A nanobody against a TrkA-C domain-containing protein

A phenylalanine in a helix near the end of the chain marked this site on a TrkA-C domain-containing protein from Prevotellaceae. Around it lay leucines and isoleucines, along with polar and charged residues from the neighbouring helices and loops.

The target sequence, possibly one domain of the protein, was: MSSSWFIVLGEMSVLFICLYWYLQHNHERKFAVVIEHDSIEGLTLGKVEELISRRFVVREIRLADSSNCIVHPDDDTVLHHGDHLLIQARPHEIEPIIAFLGQRENTTK

The starting binder, a nanobody of 115 residues, was: QVQLQESGGGLVQAGGSLRLSCAASGSSPSRQLWTWYRQAPGKQREWVATMLSDGDTNYASSVEGRFTLSRDNAKNTVYLQMNSLKPEDTAVYYCNLYWDLKYYWGQGTQVTVSS

Co-folded model of the target and the binder:
Amino acid sequence: MSSSWFIVLGEMSVLFICLYWYLQHNHERKFAVVIEHDSIEGLTLGKVEELISRRFVVREIRLADSSNCIVHPDDDTVLHHGDHLLIQARPHEIEPIIAFLGQRENTTK
Amino acid sequence: QVQLQESGGGLVQAGGSLRLSCAASGSSPSRQLWTWYRQAPGKQREWVATMLSDGDTNYASSVEGRFTLSRDNAKNTVYLQMNSLKPEDTAVYYCNLYWDLKYYWGQGTQVTVSS
């Protein structure tokens, strides 16, 4: 029996452990933000994405003046003060995104 | 570290004009969000106007048509041209920059409009 087979299995196990840690560390999370900065009023989603310059996705927007919700908003969607954004991003991106947009909403999803 | 320097405030009679300047050091001229706020004594801070790096602008309804934002990319400076000033425009005007995941604030410049 080749001893090189056991070396290959050992290396594969280390690679899987590293991949597992990488995926857990970078697992995207959903969180909600209320737009509270007046500087954001009237900007499109596309402009906000350019300004942040990080990878994230706005999944839904709940409008401030109604219970209506925009699912999968496009880049031309105009943002308003008091809108609630459901965002999906990596853990280390969450605080910069909140700081730019406004205030984290305590939402269970 | 980014620093902002406002200038151009002062005393002017109603109907007059002023131009405020805000110069940034330590930031690049791309992906900037420039914002002017103002705060009168005893009042909450009020948003005045916003400008993106690409030149898009938005104005508060109270100043639209009277105030104009512009920029000089070579100097990394934005200007707020304030025309047809009213006593209600009296406030400390603050320059604000969002760049590279942070907001930066100037120390403010006083604008006083006498009737």

Residues are numbered sequentially along each chain, with no antibody numbering scheme. All structures and changes in binding were computed from modelled interfaces, and none was measured.

At the outset, the binder's L33 in CDR1 and Y98 and Y103 in CDR3 all rested against that phenylalanine, the target's F100. In CDR2, D54 and D56 formed salt bridges with the target's K47. Each candidate made one or two substitutions in the nanobody and was compared with the working design, the best found up to that point.

Carrying L33→E, the nanobody was predicted to attach much less firmly. The leucine had lain against the target's L43, L51 and F100, and the glutamate variant could not be placed reliably. Burying a carboxylate among three nonpolar side chains would cost it its water and offer no partner in return, which probably explained the loss.

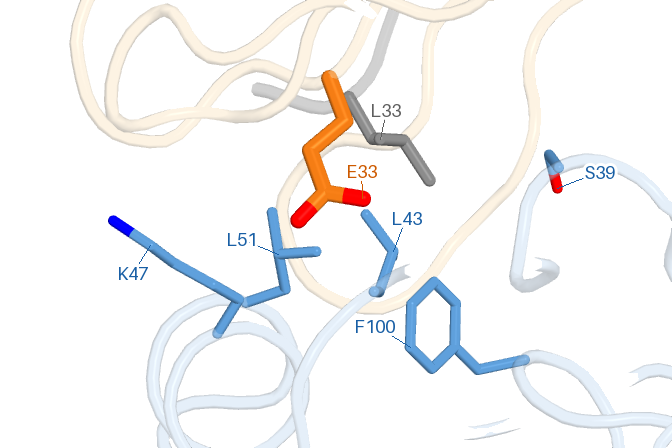
L33→E is laid onto the earlier pose near the target's L43, L51 and F100, with the old side chain gray, the new one orange and target residues blue. Here and below, any dashes link polar atoms that lie close in one sampled model; the text counts only contacts that most of the models share.

It appeared from the model that D54→M with N58→Y, both in CDR2, left affinity far lower. D54 had paired with the target's K47, whereas N58 only grazed E41, G42 and L43. No dependable pose emerged. Methionine could not preserve the salt bridge, but the bulky tyrosine may also have contributed.

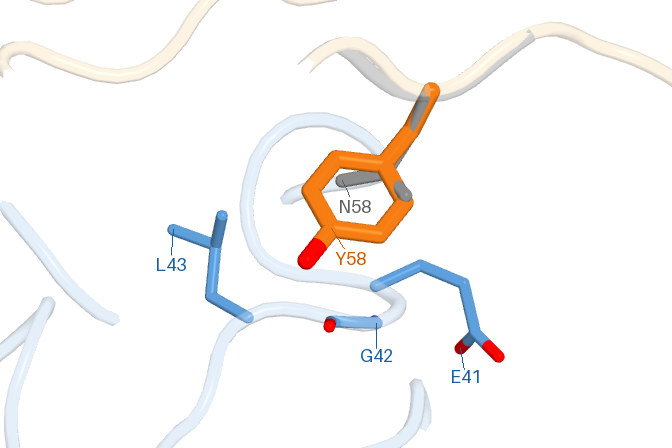
N58→Y is laid onto the earlier pose beside the target's E41, G42 and L43.

R31→A in CDR1, together with D54→F, gave a much worse predicted binder. R31 had lain against the target's S53 and formed a hydrogen bond with it, so this candidate removed two polar links at once, to S53 and to K47. Its placement was uncertain, and the cost could not be divided between the substitutions.

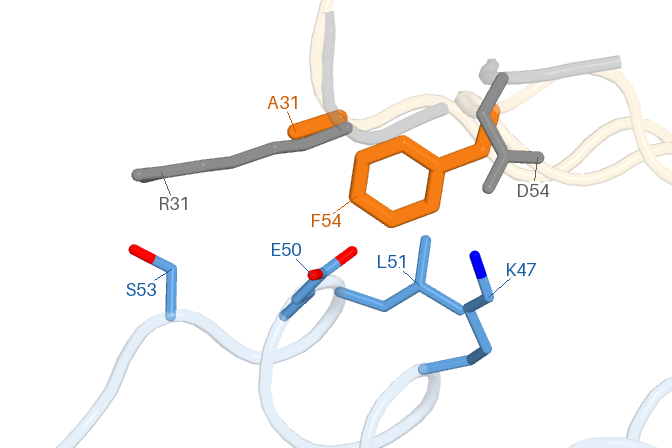
R31→A and D54→F are laid onto the earlier pose near the target's K47, E50 and S53.

The candidate with R31→H and Q32→Y was a predicted step back from the working design. Histidine lacked the reach of the arginine that had bonded to the target's S53, and tyrosine put a ring where glutamine had scarcely met L51. Either could have disturbed CDR1, but the model offered no reliable arrangement to inspect.

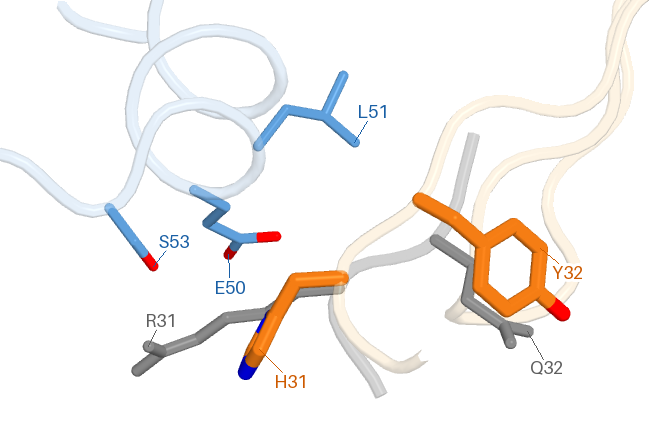
R31→H and Q32→Y are shown with the target's E50, L51 and S53.

With Y98→W in CDR3, the nanobody was expected to hold the target far more firmly. Tyrosine had packed against the target's L51 and F100. Tryptophan kept both contacts and added a hydrogen bond to the backbone of L51. An indole offers a broad nonpolar face and an NH donor in one rigid group, which apparently suited a hydrophobic patch with an accessible backbone carbonyl. This candidate became the working design.

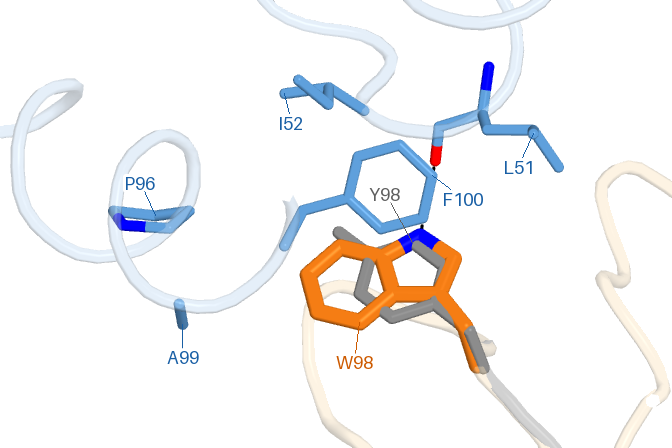
Y98→W is shown among the target's L51, I52, A99 and F100.

The pair L33→V and N58→G seemed to leave the computed affinity much lower, and yielded no trustworthy pose. Valine remained nonpolar, but it was shorter than leucine and may have failed to span the target's L43, L51 and F100. Glycine at 58 gave up only glancing contacts, though it could also have loosened the binder's backbone.

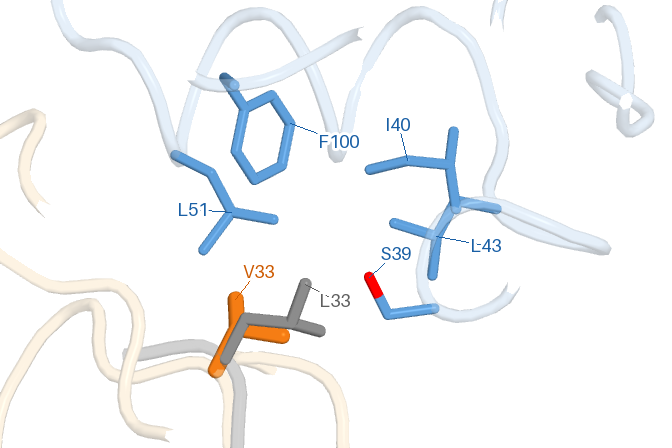
L33→V is laid onto the earlier pose facing the target's L43, L51 and F100.

L33→G, combined with T50→I in CDR2, made a far poorer binder in the prediction. Glycine removed the side chain that met the target's three hydrophobic residues, while isoleucine replaced a threonine lying just within reach of S39. The complex was not convincingly modelled. Taken with the glutamate and valine variants, this suggested that position 33 needed both bulk and nonpolar character, although only the glutamate was tested alone.

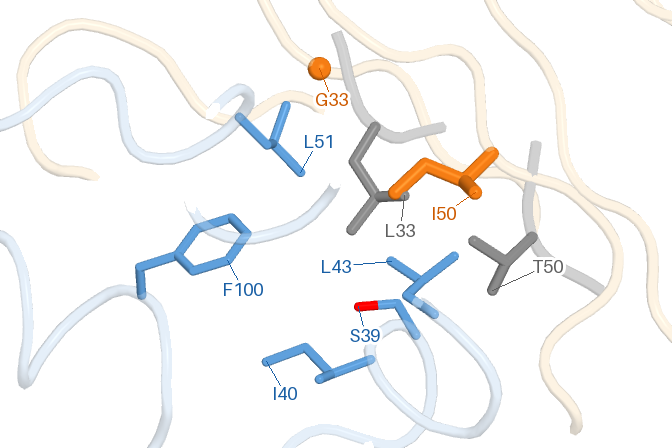
L33→G and T50→I are shown with the target's S39, L43, L51 and F100.

For Y103→D, the model recorded a large regression from the working design. The tyrosine had packed against the target's H37 and F100 and formed a hydrogen bond with the backbone of F100. The aspartate variant had no well-defined pose. A short, charged side chain could not supply the aromatic surface, and its loss was a likely cause.

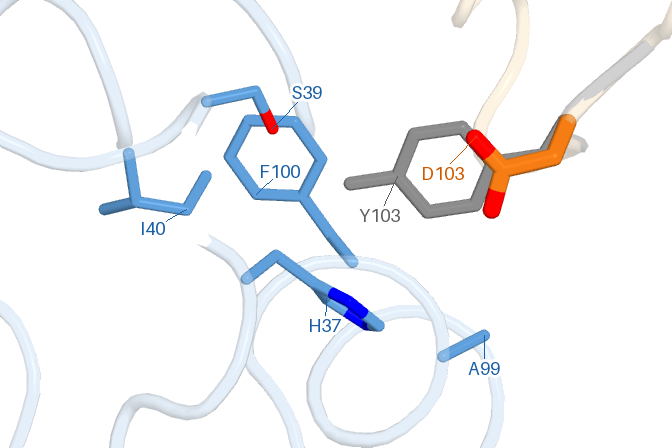
Y103→D is laid onto the earlier pose near the target's H37, A99 and F100.

Bearing R31→T and W98→F, the nanobody was predicted to bind much more loosely. In the working design R31 lay along the target's E50 and S53, a reach that threonine was unlikely to match. Phenylalanine kept a ring at 98 but had no donor for the backbone of L51. Both losses were plausible causes, and the uncertain pose did not distinguish them.

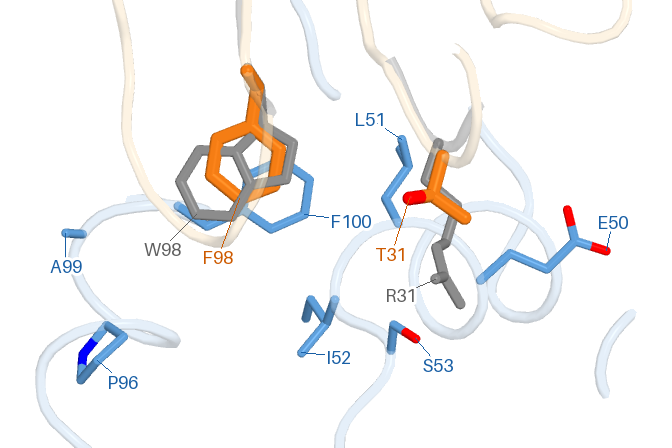
W98→F and R31→T are shown with the target's E50, L51, S53 and F100.

R31→G with Q32→E appeared to lower the modelled affinity. The contacts of R31 with the target's E50 and S53 disappeared, and both new residues merely brushed L51. Elsewhere the binder's L33 lost the target's L43 and its L52 lost L51, while framework W47 gained S39. The interface had apparently shifted, and the added negative charge near the target's E50 may have been unfavorable too.

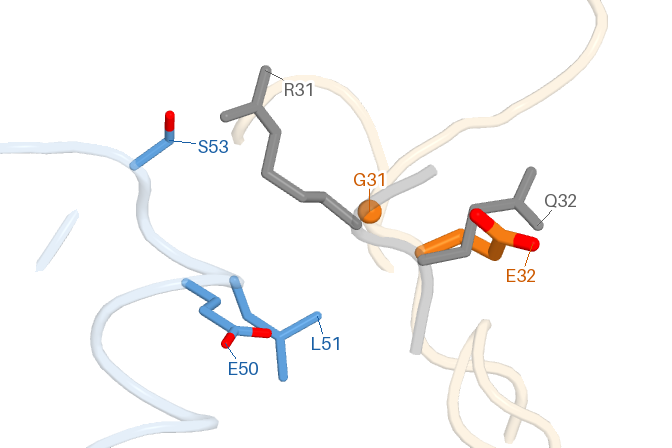
R31→G and Q32→E are shown beside the target's E50, L51 and S53.

Q32→T with D56→W produced a better predicted binder. Threonine, like the glutamine before it, hardly touched the target's L51. D56 had by now only a marginal contact with K47, and tryptophan instead lay against the target's G42 and L43, where the absence of a side chain on glycine would let a flat ring approach closely. The binder's T50 also gained packing and a backbone hydrogen bond at S39, although R31 lost its packing on S53 and L33 its contact with L43. The tryptophan was the likelier source of the gain, but it was not tested alone. Both substitutions were carried forward.

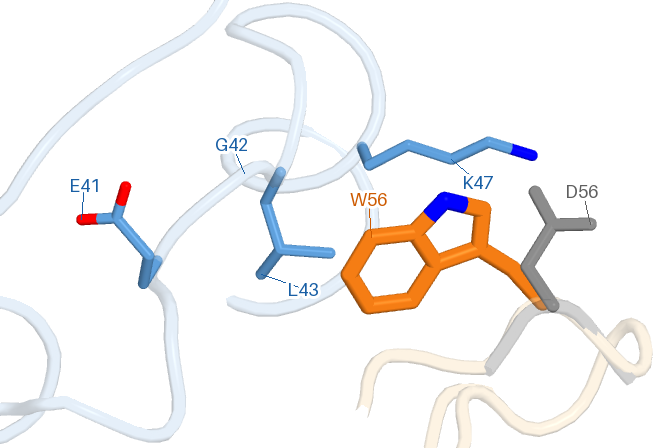
D56→W is shown with the target's E41, G42, L43 and K47.

The reversal W98→Y was computed to be a setback for the working design. Tryptophan had been covering the target's L51, A99 and F100. Tyrosine retained L51 and F100 but lost A99 and the hydrogen bond to the backbone of L51. This single substitution supported the earlier inference that the indole's size and donor mattered beyond simple aromatic character.

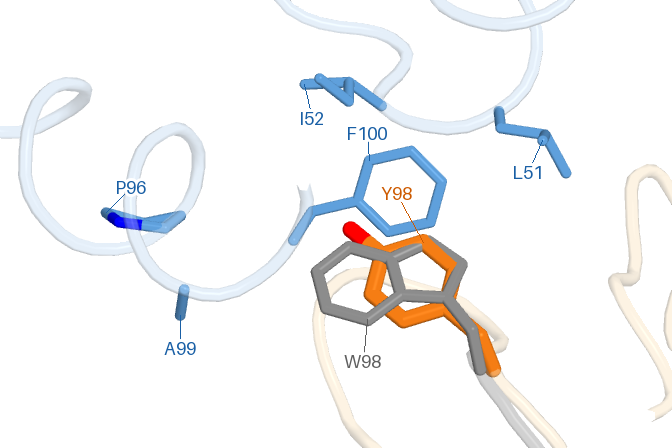
W98→Y is shown among the target's L51, P96, A99 and F100.

Carrying L52→A and N58→R in CDR2, the nanobody was predicted to attach more firmly. The binder's L52 had packed against the target's L43, K47 and L51, whereas alanine only skimmed K47. N58 had come to form a hydrogen bond with the backbone of E41, and arginine packed against that residue instead. Opposite charges may have helped, though no salt bridge was seen. Meanwhile R31 regained its packing on S53, and L33 its contact with L43. The smaller residue at 52 may have let the surfaces settle together, but neither substitution could be credited separately. The pair entered the working design.

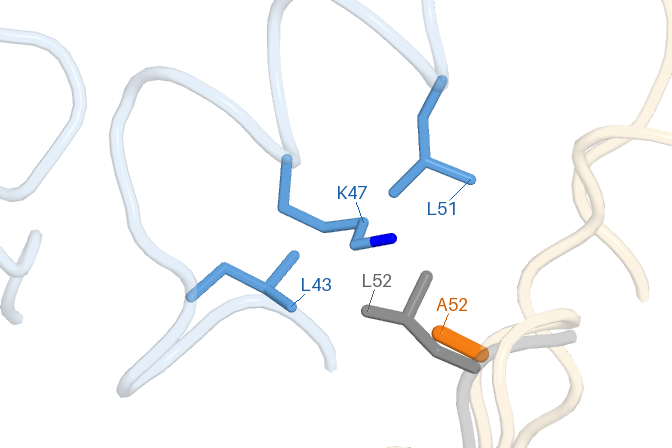
L52→A is shown facing the target's L43, K47 and L51.

The model indicated that L101→G with Y103→D, both in CDR3, left affinity far lower. L101 had rested on the target's I52, R54 and P96, and Y103 on H37, A99 and F100. With both large side chains gone, no credible pose was found. Y103→D had been very costly alone in an earlier design, so this result said little about L101 itself.

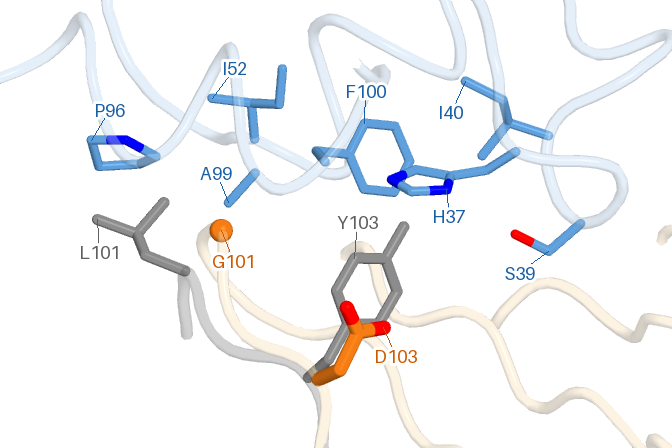
Y103→D and L101→G are laid onto the earlier pose near the target's H37, I52, P96 and F100.

T50→Y with R58→S gave a much weaker binder by prediction, again with no secure placement. T50 had formed a hydrogen bond with the backbone of the target's S39, and a tyrosine may have been too large for that space. Serine at 58 was probably too short to keep the arginine's contact with E41.

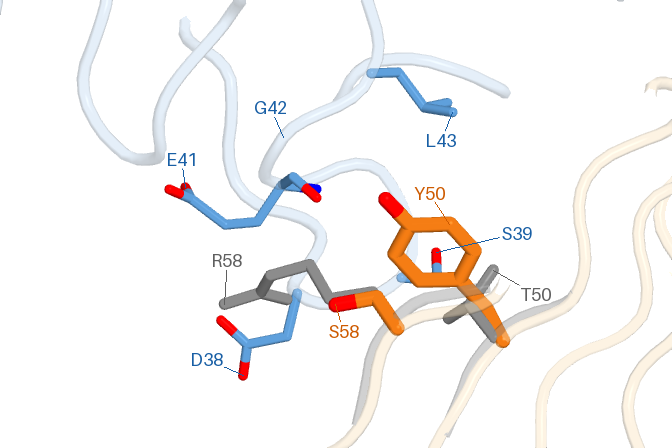
T50→Y and R58→S are laid onto the earlier pose beside the target's D38, S39 and E41.

The candidate with A52→E and W98→S fell far behind the working design in predicted binding. Glutamate reached the target's L43 and K47, but serine lost the tryptophan's hydrogen bond and packing, keeping only a faint contact with F100. The binder's L33 also lost F100, and W56 left G42 and L43. A new salt bridge from the binder's D100 to the target's R54, and a contact between its L101 and the target's F100, did not compensate. Loss of the indole was the probable main cause, though the glutamate may have helped displace W56.

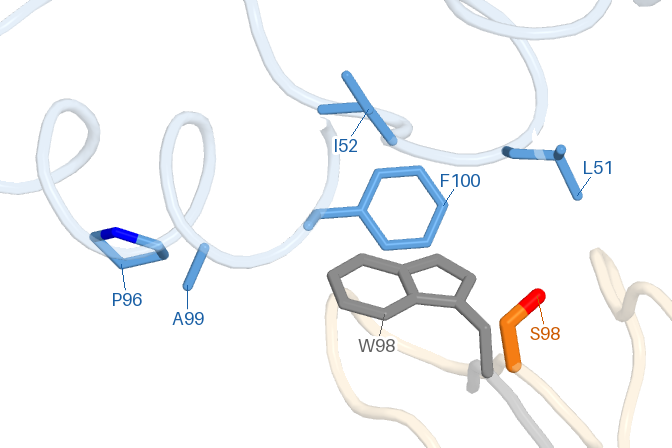
W98→S is shown with the target's L51, P96, A99 and F100.

The best design overall combined Q32→T, L52→A, D56→W, N58→R and Y98→W. Its interface was modelled with confidence, and it was predicted to bind far better than the starting nanobody.

Its sequence was: QVQLQESGGGLVQAGGSLRLSCAASGSSPSRTLWTWYRQAPGKQREWVATMASDGWTRYASSVEGRFTLSRDNAKNTVYLQMNSLKPEDTAVYYCNLWWDLKYYWGQGTQVTVSS

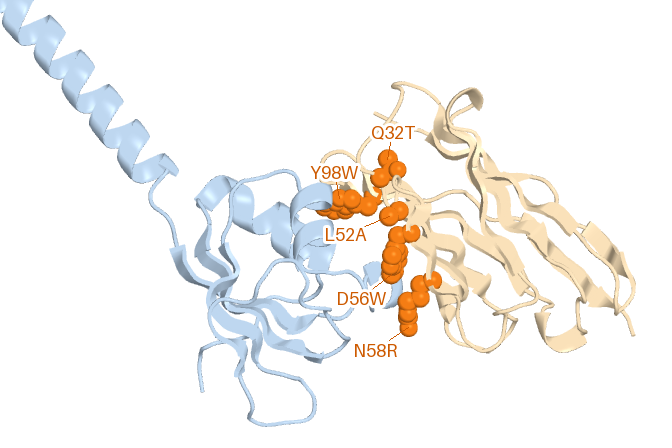
The whole final complex is shown with the target pale blue, the binder pale orange and the side chains that differ from the start as orange spheres.

The predictions favored a binder that covered the target's L51 and F100 with large side chains. The clearest evidence came from single substitutions at three binder positions. Leucine suited 33, where it also reached the target's L43. Tryptophan suited 98, combining packing with a hydrogen bond to the backbone of L51. Tyrosine suited 103, between the target's H37 and F100.

Around this centre, on the weaker evidence of paired substitutions, the predictions favored a long arginine at 31 along the target's E50 and S53, a compact threonine at 50 for the backbone of S39, and an aspartate at 54 for K47. They also favored tryptophan at 56 over G42 and L43, and a small residue at 52 together with arginine at 58 beside E41. The changes to avoid were acidic residues at 33 or 103, smaller side chains at 33 or 98, and probably a bulky ring at 50.